# Tuning an antibody Fv against an I36 family peptidase inhibitor

The target is a family I36 peptidase inhibitor from *Sphaerisporangium*: MSARRLTQALTAALITGAAVLTVTPANAMAPDDCAPGKICAWSEMFYRGKMAVLPAGAGCVNTEFPVYSMYNTYGTPGIPAVALMYTGRNCTGTLLFNVGPKERYPAFPAPALSAMLAW

The starting Fv, with heavy (HC) and light (LC) chains each numbered sequentially: VH: QVQLVQSGAEVKKPGASVKVSCRASGYNFITRPVSWVRQAPGQGLEWMGWILAVIDKADYSQKLQGRVTMTTDTSTNTVYMELRTLQSDDTAVYYCARFAGAPDDDDPDYGMDVWGQGTTVTVSS VL: DVVMTQSPLSLPVTLGQPASISCRSSQSLLDEDGIIYLNWFQQGPGQSPRRLIYKASNRASGVPDRFSGSGSGTDFTLKISRVEAEDVGVYYCMQSLYSPITFGGGTKVEIK

This is the structural model for those sequences.
């Protein structure tokens, strides 16, 4: 059990998103299956469905499946790693989000099909 | 082979500016932050800031905010650090260093794995 | 800013004997995910720094197994099991959890 579940420590994005959009108090912490230091992506909203780890620093990659939620545990406030999530393949289409360190995005408004993994 | 190669030594007067270059090779330059670290004679290491080319973003130490600018030229895989309004206590060796990553996703790394050879900047009247 | 304090400042050692360097941070470098943001570097005379250890205990590629790191939270140790002549230089710890990134003041290792 991670310390975040026990302490209910929350990222600003998750607290804001989960508190505003859903009545799921403890489920906002559900992405503990994302290993520390990893960029995790899910095929469904709210960290559900299939999970994949995105290779940090790899540049542009196409996702294994359309992505609807993410938790980025890679990088630090001192040196933020980012994942730029795009609606098209090969980092084309619309940029949905710039997902920084410790940021959670529980519900994408459209699926992401590729990511620019900038560290 | 990953390399960072820096421009040569500079001698400057107080009040001038210096611009040091750092040319990267052997890896995907735009997706890794490059940091600048300086070392005054006989002193330790001082972090100055970092730049990440793919999102055109830099962040600077508070101490140097307003005097330092970092830029990139992606056509030549080069990072520049410009320090303005030089004083004698800016005399130092200036290093560029690349932040590691985990492209194979086997062991994420939050440190500086490759360093340039250093550029000596001397500020004297 | 996170203050990184190293001890000793100077460490004369005999070839073939062990060496131990301490680094203490003013704030915990262990985050909620269990990641430790502590690195160790060696800088030989006139040389650029070379990374030895990342995440407190992981040896960087090409670093001999006589180097080891340990610690968590605020207290960290770098050990050299048997010092060789090439190990001389100044050793620095560094934290990368908080901005600004900060280094320890250095520990000079020299052969006596």
């Amino acid at each position: 059990m991670s310390a975040r579940r026990l302490t209910q420590a929350l990222t600003a994005a998750l607290i804001t998103g989960a508190a505003v959009l859903t009545v799921t108090p403890a489920n906002a912490m559900a992405p503990d299956d994302c290993a520390p230091g990893k960029i995790c992506a899910w095929s469904e909203m709210f960290y559900r469905g299939k999970m994949a780890v995105l290779p940090a620093g790899a540049g542009c990659v196409n996702t294994e499946f359309p992505v609807y939620s993410m938790y980025n545990t890679y990088g630090t406030p001192g040196i933020p790693a980012v994942a730029l999530m795009y609606t098209g393949r090969n980092c084309t289409g619309t940029l949905l989000f710039n997902v920084g360190p410790k940021e959670r995005y529980p519900a994408f408004p459209a699926p992401a099909l590729s990511a620019m993994l900038a560290w | 082979q990953v390399q960072l190669v820096q421009s040569g030594a500079e001698v400057k007067k107080p009040g001038a500016s210096v611009k040091v270059s750092c040319r990267a090779s052997g890896y995907n330059f735009i997706t890794r932050p490059v940091s600048w670290v300086r070392q005054a004679p006989g002193q330790g290491l001082e972090w100055m800031g970092w730049i990440l080319a793919v999102i055109d973003k830099a962040d600077y130490s508070q101490k140097l905010q307003g005097r330092v600018t970092m830029t990139t030229d992606t056509s030549t895989n080069t990072v520049y650090m410009e320090l303005r309004t030089l004083q004698s206590d800016d005399t130092a060796v200036y290093y560029c260093a690349r932040f590691a990553g985990a492209p194979d996703d086997d062991d994420p790394d939050y440190g500086m794995d490759v360093w340039g050879q250093g550029t000596t900047v001397t500020v004297s009247s | 800013d996170v203050v990184m304090t190293q001890s000793p400042l100077s460490l004369p050692v005999t070839l073939g004997q062990p060496a131990s360097i301490s680094c203490r941070s003013s704030q915990s470098l262990l985050d909620e995910d269990g990641i430790i943001y502590l690195n160790w570097f060696q800088q030989g005379p006139g040389q650029s720094p070379r990374r030895l250890i990342y995440k407190a205990s992981n040896r960087a590629s090409g670093v001999p197994d006589r180097f080891s790191g340990s610690g968590s939270g605020t207290d960290f140790t770098l050990k050299i099991s048997r010092v060789e002549a090439e190990d001389v230089g100044v050793y620095y710890c560094m934290q990368s959890l908080y901005s600004p990134i900060t280094f320890g003041g250095g520990t000079k290792v020299e052969i006596k």

All structures and outcomes here come from a prediction model, not from measurement, and real binding may differ.

## HC D109W

Replacing Asp109 in CDR-H3 with tryptophan gives a variant that ranks higher than the starting design and becomes the incumbent. The aspartate only grazes target Trp119, and the tryptophan only grazes target Tyr74. Elsewhere, HC Thr31 meets target Gly59, while HC Arg32 leaves Trp119 and HC Tyr110 leaves Gly75. Trading a charge for a ring may suit these aromatic neighbours, but such faint contacts do not explain the gain.

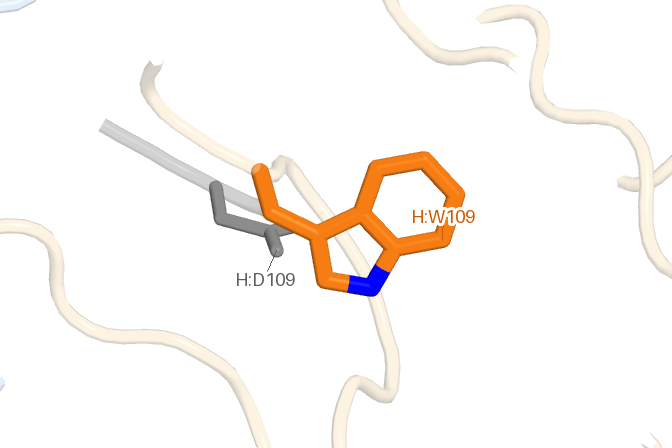
HC D109W, with the old side chain in gray and the new one in orange; target residues, blue in the close-ups, are too distant to appear here. Here and below, any dashes link polar atoms that lie close in one sampled model; some don't hold up in repeat predictions, and the text doesn't count them.

## HC L52N / LC S96R

This pair ranks far lower than the incumbent. Before the swaps, HC Leu52 in CDR-H2 rests against target Ala118, and LC Ser96 in CDR-L3 sits beside target Ile79, with a backbone hydrogen bond to Thr76. Afterwards, the model cannot place the antibody reliably. Asparagine makes a nonpolar contact polar, and arginine brings bulk and charge to a spot that held a small residue. Either could be responsible.

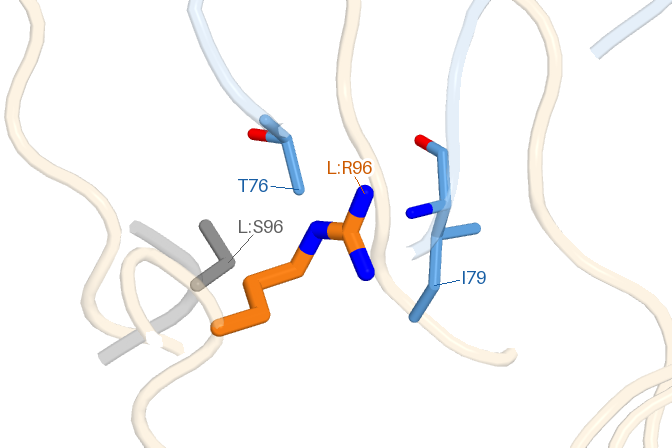
LC S96R beside target Thr76 and Ile79.

## HC F99S / LC D31Q

Putting serine at HC 99 and glutamine at LC 31 also ranks far lower. In the incumbent, HC Phe99 of CDR-H3 lies against target Ile79 and Trp119, and LC Asp31 of CDR-L1 forms a salt bridge with target Lys102. The variant has no dependable docked structure. It gives up both a hydrophobic ring and a complementary charge, and the two losses cannot be separated.

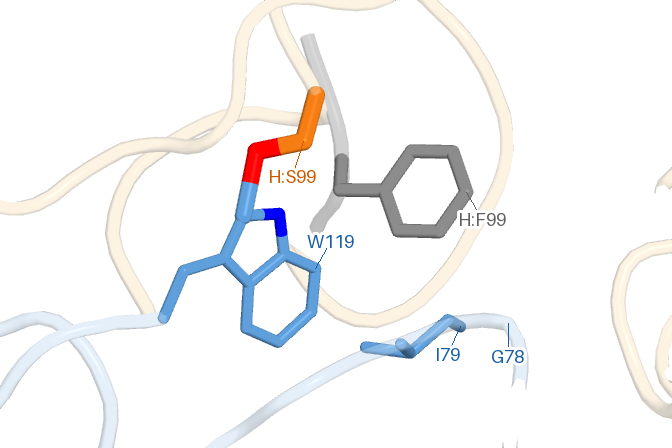
HC F99S with target Gly78, Ile79 and Trp119.

## HC N28H

Histidine in place of Asn28 in CDR-H1 ranks lower. The asparagine just brushes target Ala58 and Gly59, yet with histidine the binding arrangement becomes uncertain. An effect on the loop's shape is possible, but the contacts offer no clear reason.

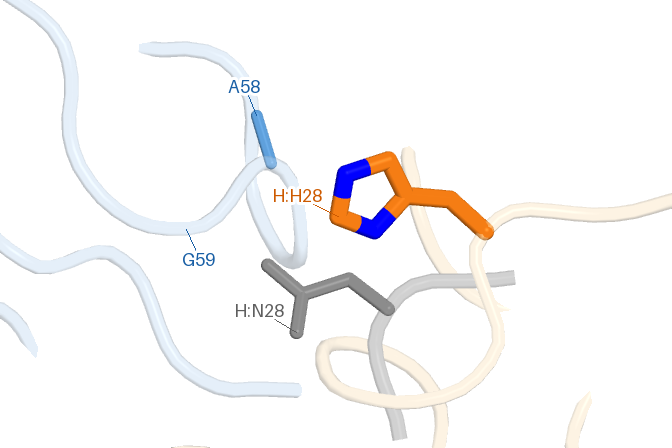
HC N28H near target Ala58 and Gly59.

## LC Y37D

The variant with aspartate at LC 37 ranks lower. Tyr37, in CDR-L1, leans on target Thr76 and Ile79, and without it the model finds no convincing placement. A short, charged side chain is probably a poor substitute for a broad ring against these uncharged residues.

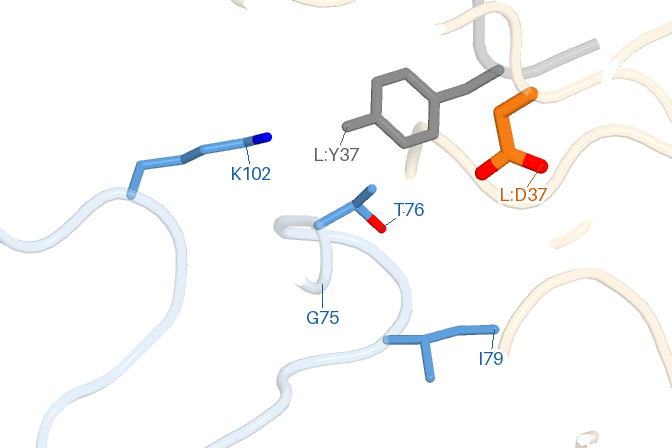
LC Y37D with target Gly75, Thr76, Ile79 and Lys102.

## LC Y37E

Glutamate at the same position likewise ranks lower than the incumbent, and its docking is again unresolved. Extra length does not make an acid an adequate replacement, even with target Lys102 in the neighbourhood. Both results suggest that Thr76 and Ile79 prefer the tyrosine's surface to a negative charge.

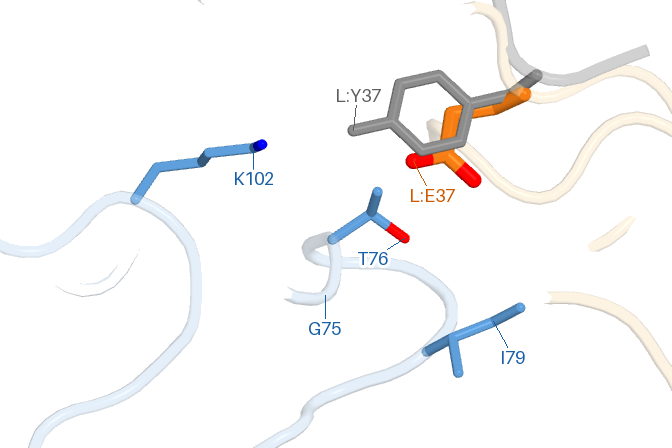
LC Y37E with target Gly75, Thr76, Ile79 and Lys102.

## HC A100W / LC D31S

Together, these swaps rank lower. HC Ala100 in CDR-H3 makes only glancing contact with target Tyr74 and Trp119, while LC Asp31 pairs with target Lys102. No trustworthy complex emerges for the variant. Tryptophan may be too large for the alanine's space, and serine cannot supply the salt bridge, so either swap might account for the drop.

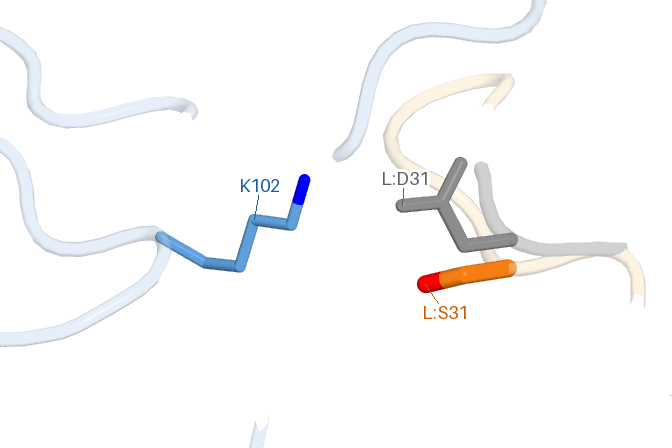
LC D31S and target Lys102, with the variant overlaid on the earlier design's pose.

## HC P103N / LC D33N

With asparagine at both positions, the variant ranks higher and takes over as the incumbent. In CDR-H3, HC Pro103 lies against target Pro55 and Ala56. Asn103 keeps the Pro55 contact and hydrogen bonds to the backbone of target Leu54, which proline's side chain cannot do.

In CDR-L1, LC Asp33 touches target Pro36 and forms a salt bridge with Lys102. Asn33 stays against Pro36, reaches Thr73, and hydrogen bonds to Tyr71 and Lys102. An amide can both donate and accept hydrogen bonds, which may suit this mixed polar patch. HC Leu52 loses its contact with target Ala118, and neither swap can claim the gain alone.

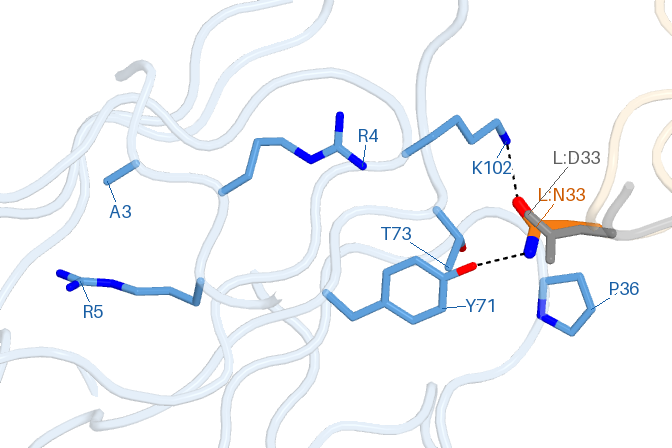
LC D33N among target residues including Pro36, Tyr71, Thr73 and Lys102.

## HC N103S / HC P108D

These CDR-H3 swaps rank higher, making this variant the new incumbent. Ser103 gives up the asparagine's contacts with target Leu54 and Pro55 and merely skims Ala56 and Gly57. Position 108 has no consistent partner on the target as either proline or aspartate.

The new contacts appear at other residues. HC Asp106 forms a salt bridge with target Lys38, HC Ala102 takes over from HC Ala100 in making a backbone hydrogen bond to Tyr74, and HC Leu52 returns to Ala118. Meanwhile, HC Thr31 leaves target Gly59 and HC Tyr110 leaves Tyr74. The benefit may be indirect, perhaps because losing a rigid proline lets the loop settle differently.

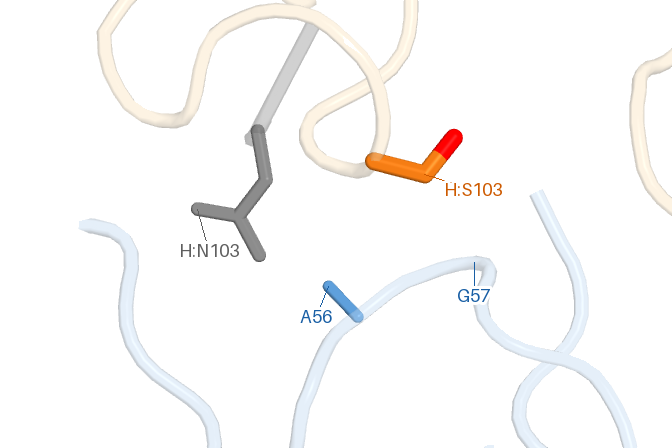
HC N103S near target Ala56 and Gly57, with the old binder overlaid on the new pose.

## HC T31N / HC W109Y

This variant ranks about level with the incumbent, which stays in place. In CDR-H1, Asn31 trades the threonine's hydrogen bond to the target Gly57 backbone for contact with Gly59. The main-chain hydrogen bond to Trp119 survives.

By now, HC Trp109 lies against target Tyr74, Gly75 and Ile79. Tyr109 keeps to Tyr74, adding a backbone hydrogen bond there and a hydrogen bond to the Gly37 backbone. HC Ala102 moves from Tyr74 to target Pro55 and Ala56, and the HC Asp106 salt bridge disappears. Gains and losses seem to cancel, suggesting that a different aromatic ring can serve at 109.

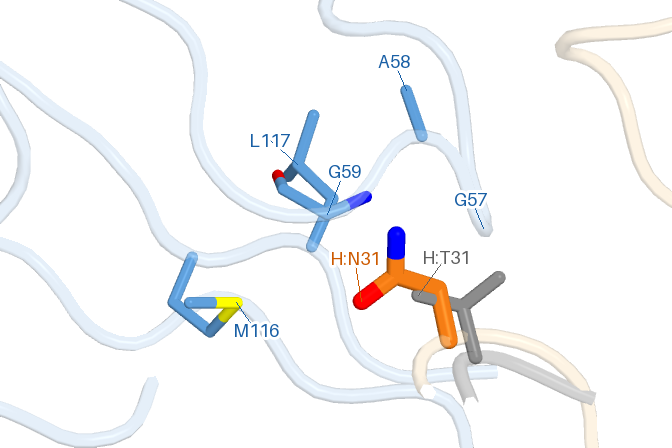
HC T31N with target Gly57, Ala58, Gly59, Met116 and Leu117.

## HC T31I / HC W109D

Isoleucine at 31 combined with a return to aspartate at 109 ranks far lower. Ile31 lacks the threonine's hydrogen bond to target Gly57, but nestles against Gly57, Gly59, Met116 and Ala118 and keeps the main-chain bond to Trp119. Asp109 loses the tryptophan's hold on target Tyr74, Gly75 and Ile79, coming only into marginal range of Tyr74 and Trp119.

The antibody also moves on the target. HC Trp50 and Leu52 part from Trp119, and HC Val54 from Ala118. New contacts, including HC Ile55 with target Leu84 and HC Asp108 with Tyr74, evidently do not compensate. The lost ring is the likelier cause, since D109W alone ranks higher than the starting design.

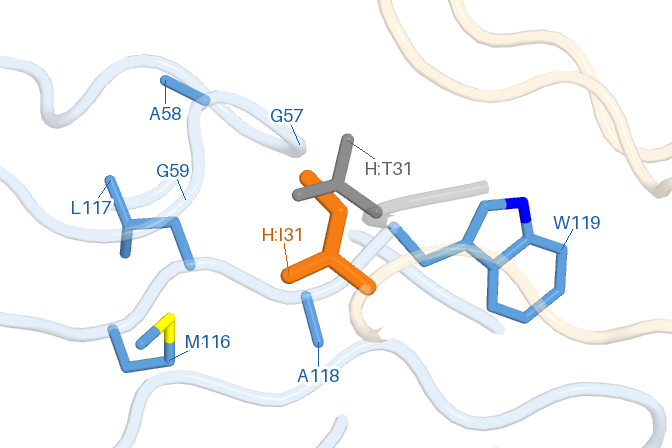
HC T31I beside target Gly57 to Gly59 and Met116 to Trp119.

## LC Y98H

Histidine at LC 98 leaves the ranking essentially unchanged, and the incumbent is kept. This CDR-L3 tyrosine is only loosely in touch with target Pro77 and Gly78, and the histidine only with Gly78. LC Ser99 picks up Pro77, while HC Leu52 loses target Trp119. The position seems peripheral enough to accept either ring.

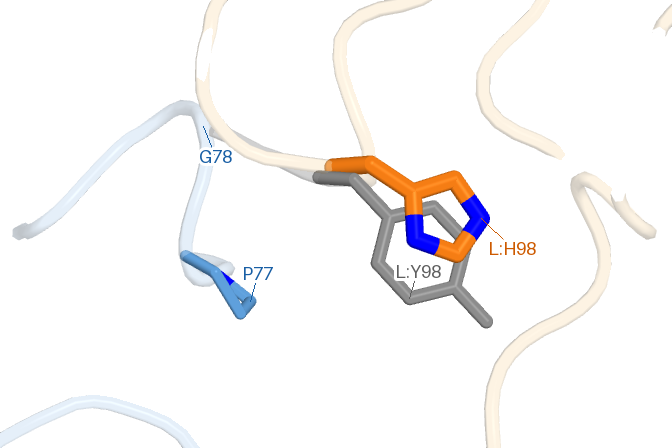
LC Y98H near target Pro77 and Gly78.

## HC F99Y / LC D31N

Though both swaps are chemically modest, the variant ranks far lower. HC Phe99 sits against target Ile79 and Trp119 and LC Asp31 pairs with Lys102, but the model gives no reliable arrangement for their replacements. Tyrosine may push a hydroxyl into a snug hydrophobic site, and asparagine keeps the aspartate's shape without its charge. Every variant lacking LC Asp31 ranks lower, though each carries another swap that could be to blame.

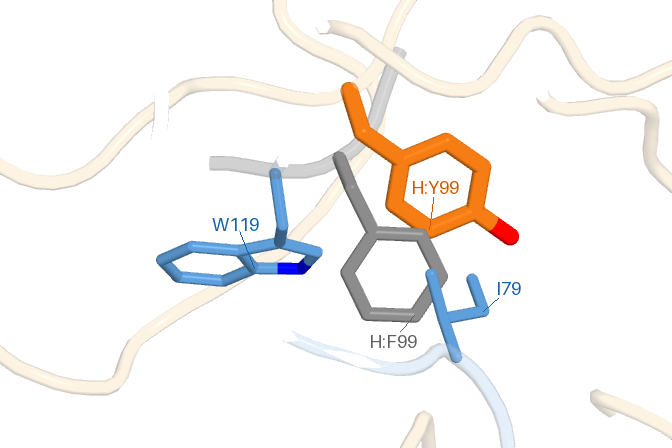
HC F99Y with target Ile79 and Trp119.

## HC T31I / HC G101N / LC L97E

This combination ranks higher and replaces the incumbent. HC Ile31 exchanges the threonine's hydrogen bond to target Gly57 for contact with Ala58 and Gly59, keeping the main-chain link to Trp119. In CDR-H3, Gly101 hardly reaches target Tyr74, whereas Asn101 lies against Trp119 and hydrogen bonds to the Gly57 backbone. The asparagine thus appears to take over the threonine's polar role.

In CDR-L3, Glu97 loses the leucine's side-chain contact with target Thr76 but preserves the backbone hydrogen bonds to Thr76 and Gly78. HC Ala102 gains target Ala56 and LC Glu32 gains Lys102, while HC Leu52 loses Ala118 and Trp119, and HC Val54 loses Ala118. No single swap can be credited, but Ile31 is tolerated here, which adds to the suspicion against Asp109 in the earlier pairing.

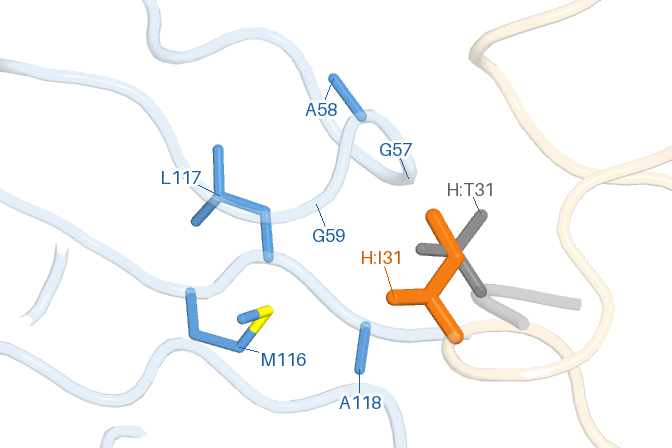
HC T31I with target Gly57 to Gly59 and Met116 to Ala118.

## The resulting design

The best design overall carries HC T31I/G101N/P103S/P108D/D109W and LC D33N/L97E. It ranks far higher than the start, and its interface is predicted with confidence.

Its sequence: VH: QVQLVQSGAEVKKPGASVKVSCRASGYNFIIRPVSWVRQAPGQGLEWMGWILAVIDKADYSQKLQGRVTMTTDTSTNTVYMELRTLQSDDTAVYYCARFANASDDDDDWYGMDVWGQGTTVTVSS VL: DVVMTQSPLSLPVTLGQPASISCRSSQSLLDENGIIYLNWFQQGPGQSPRRLIYKASNRASGVPDRFSGSGSGTDFTLKISRVEAEDVGVYYCMQSEYSPITFGGGTKVEIK

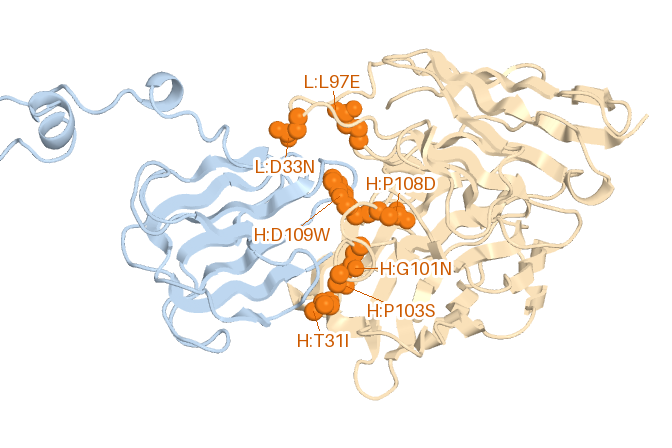
The final complex, with the target in pale blue, the binder in pale orange and side chains that differ from the start as orange spheres.

## What this target wants from a binder

The predictions favor aromatic side chains around target Trp119 and the loop from Tyr74 to Pro80. HC Trp50, Phe99 and Trp109 and LC Tyr37 provide them. Tyrosine also looks workable at HC 109, while acids are best avoided there and at LC 37.

At the target's lysines, the favored design pairs LC Asp31 with Lys102 and HC Asp106 with Lys38. Not every neighbour needs a charge, since LC Asn33 reaches both Tyr71 and Lys102 with a neutral amide. Near Gly57 to Gly59, the model favors a design with nonpolar HC Ile31 beside hydrogen-bonding HC Asn101.

Backbone hydrogen bonds complete the interface, linking HC 31 to Trp119, HC 102 to Tyr74, LC 96 and 97 to Thr76, and LC 97 to Gly78. Side chains can vary at HC 31 and LC 97 without breaking these bonds, and LC 98 also has some freedom.

Histidine at HC 28 is disfavored. On the weaker evidence of paired swaps, the predictions also argue for keeping HC Phe99 and LC Asp31, and against a polar residue at HC 52 or a bulky one at HC 100 or LC 96.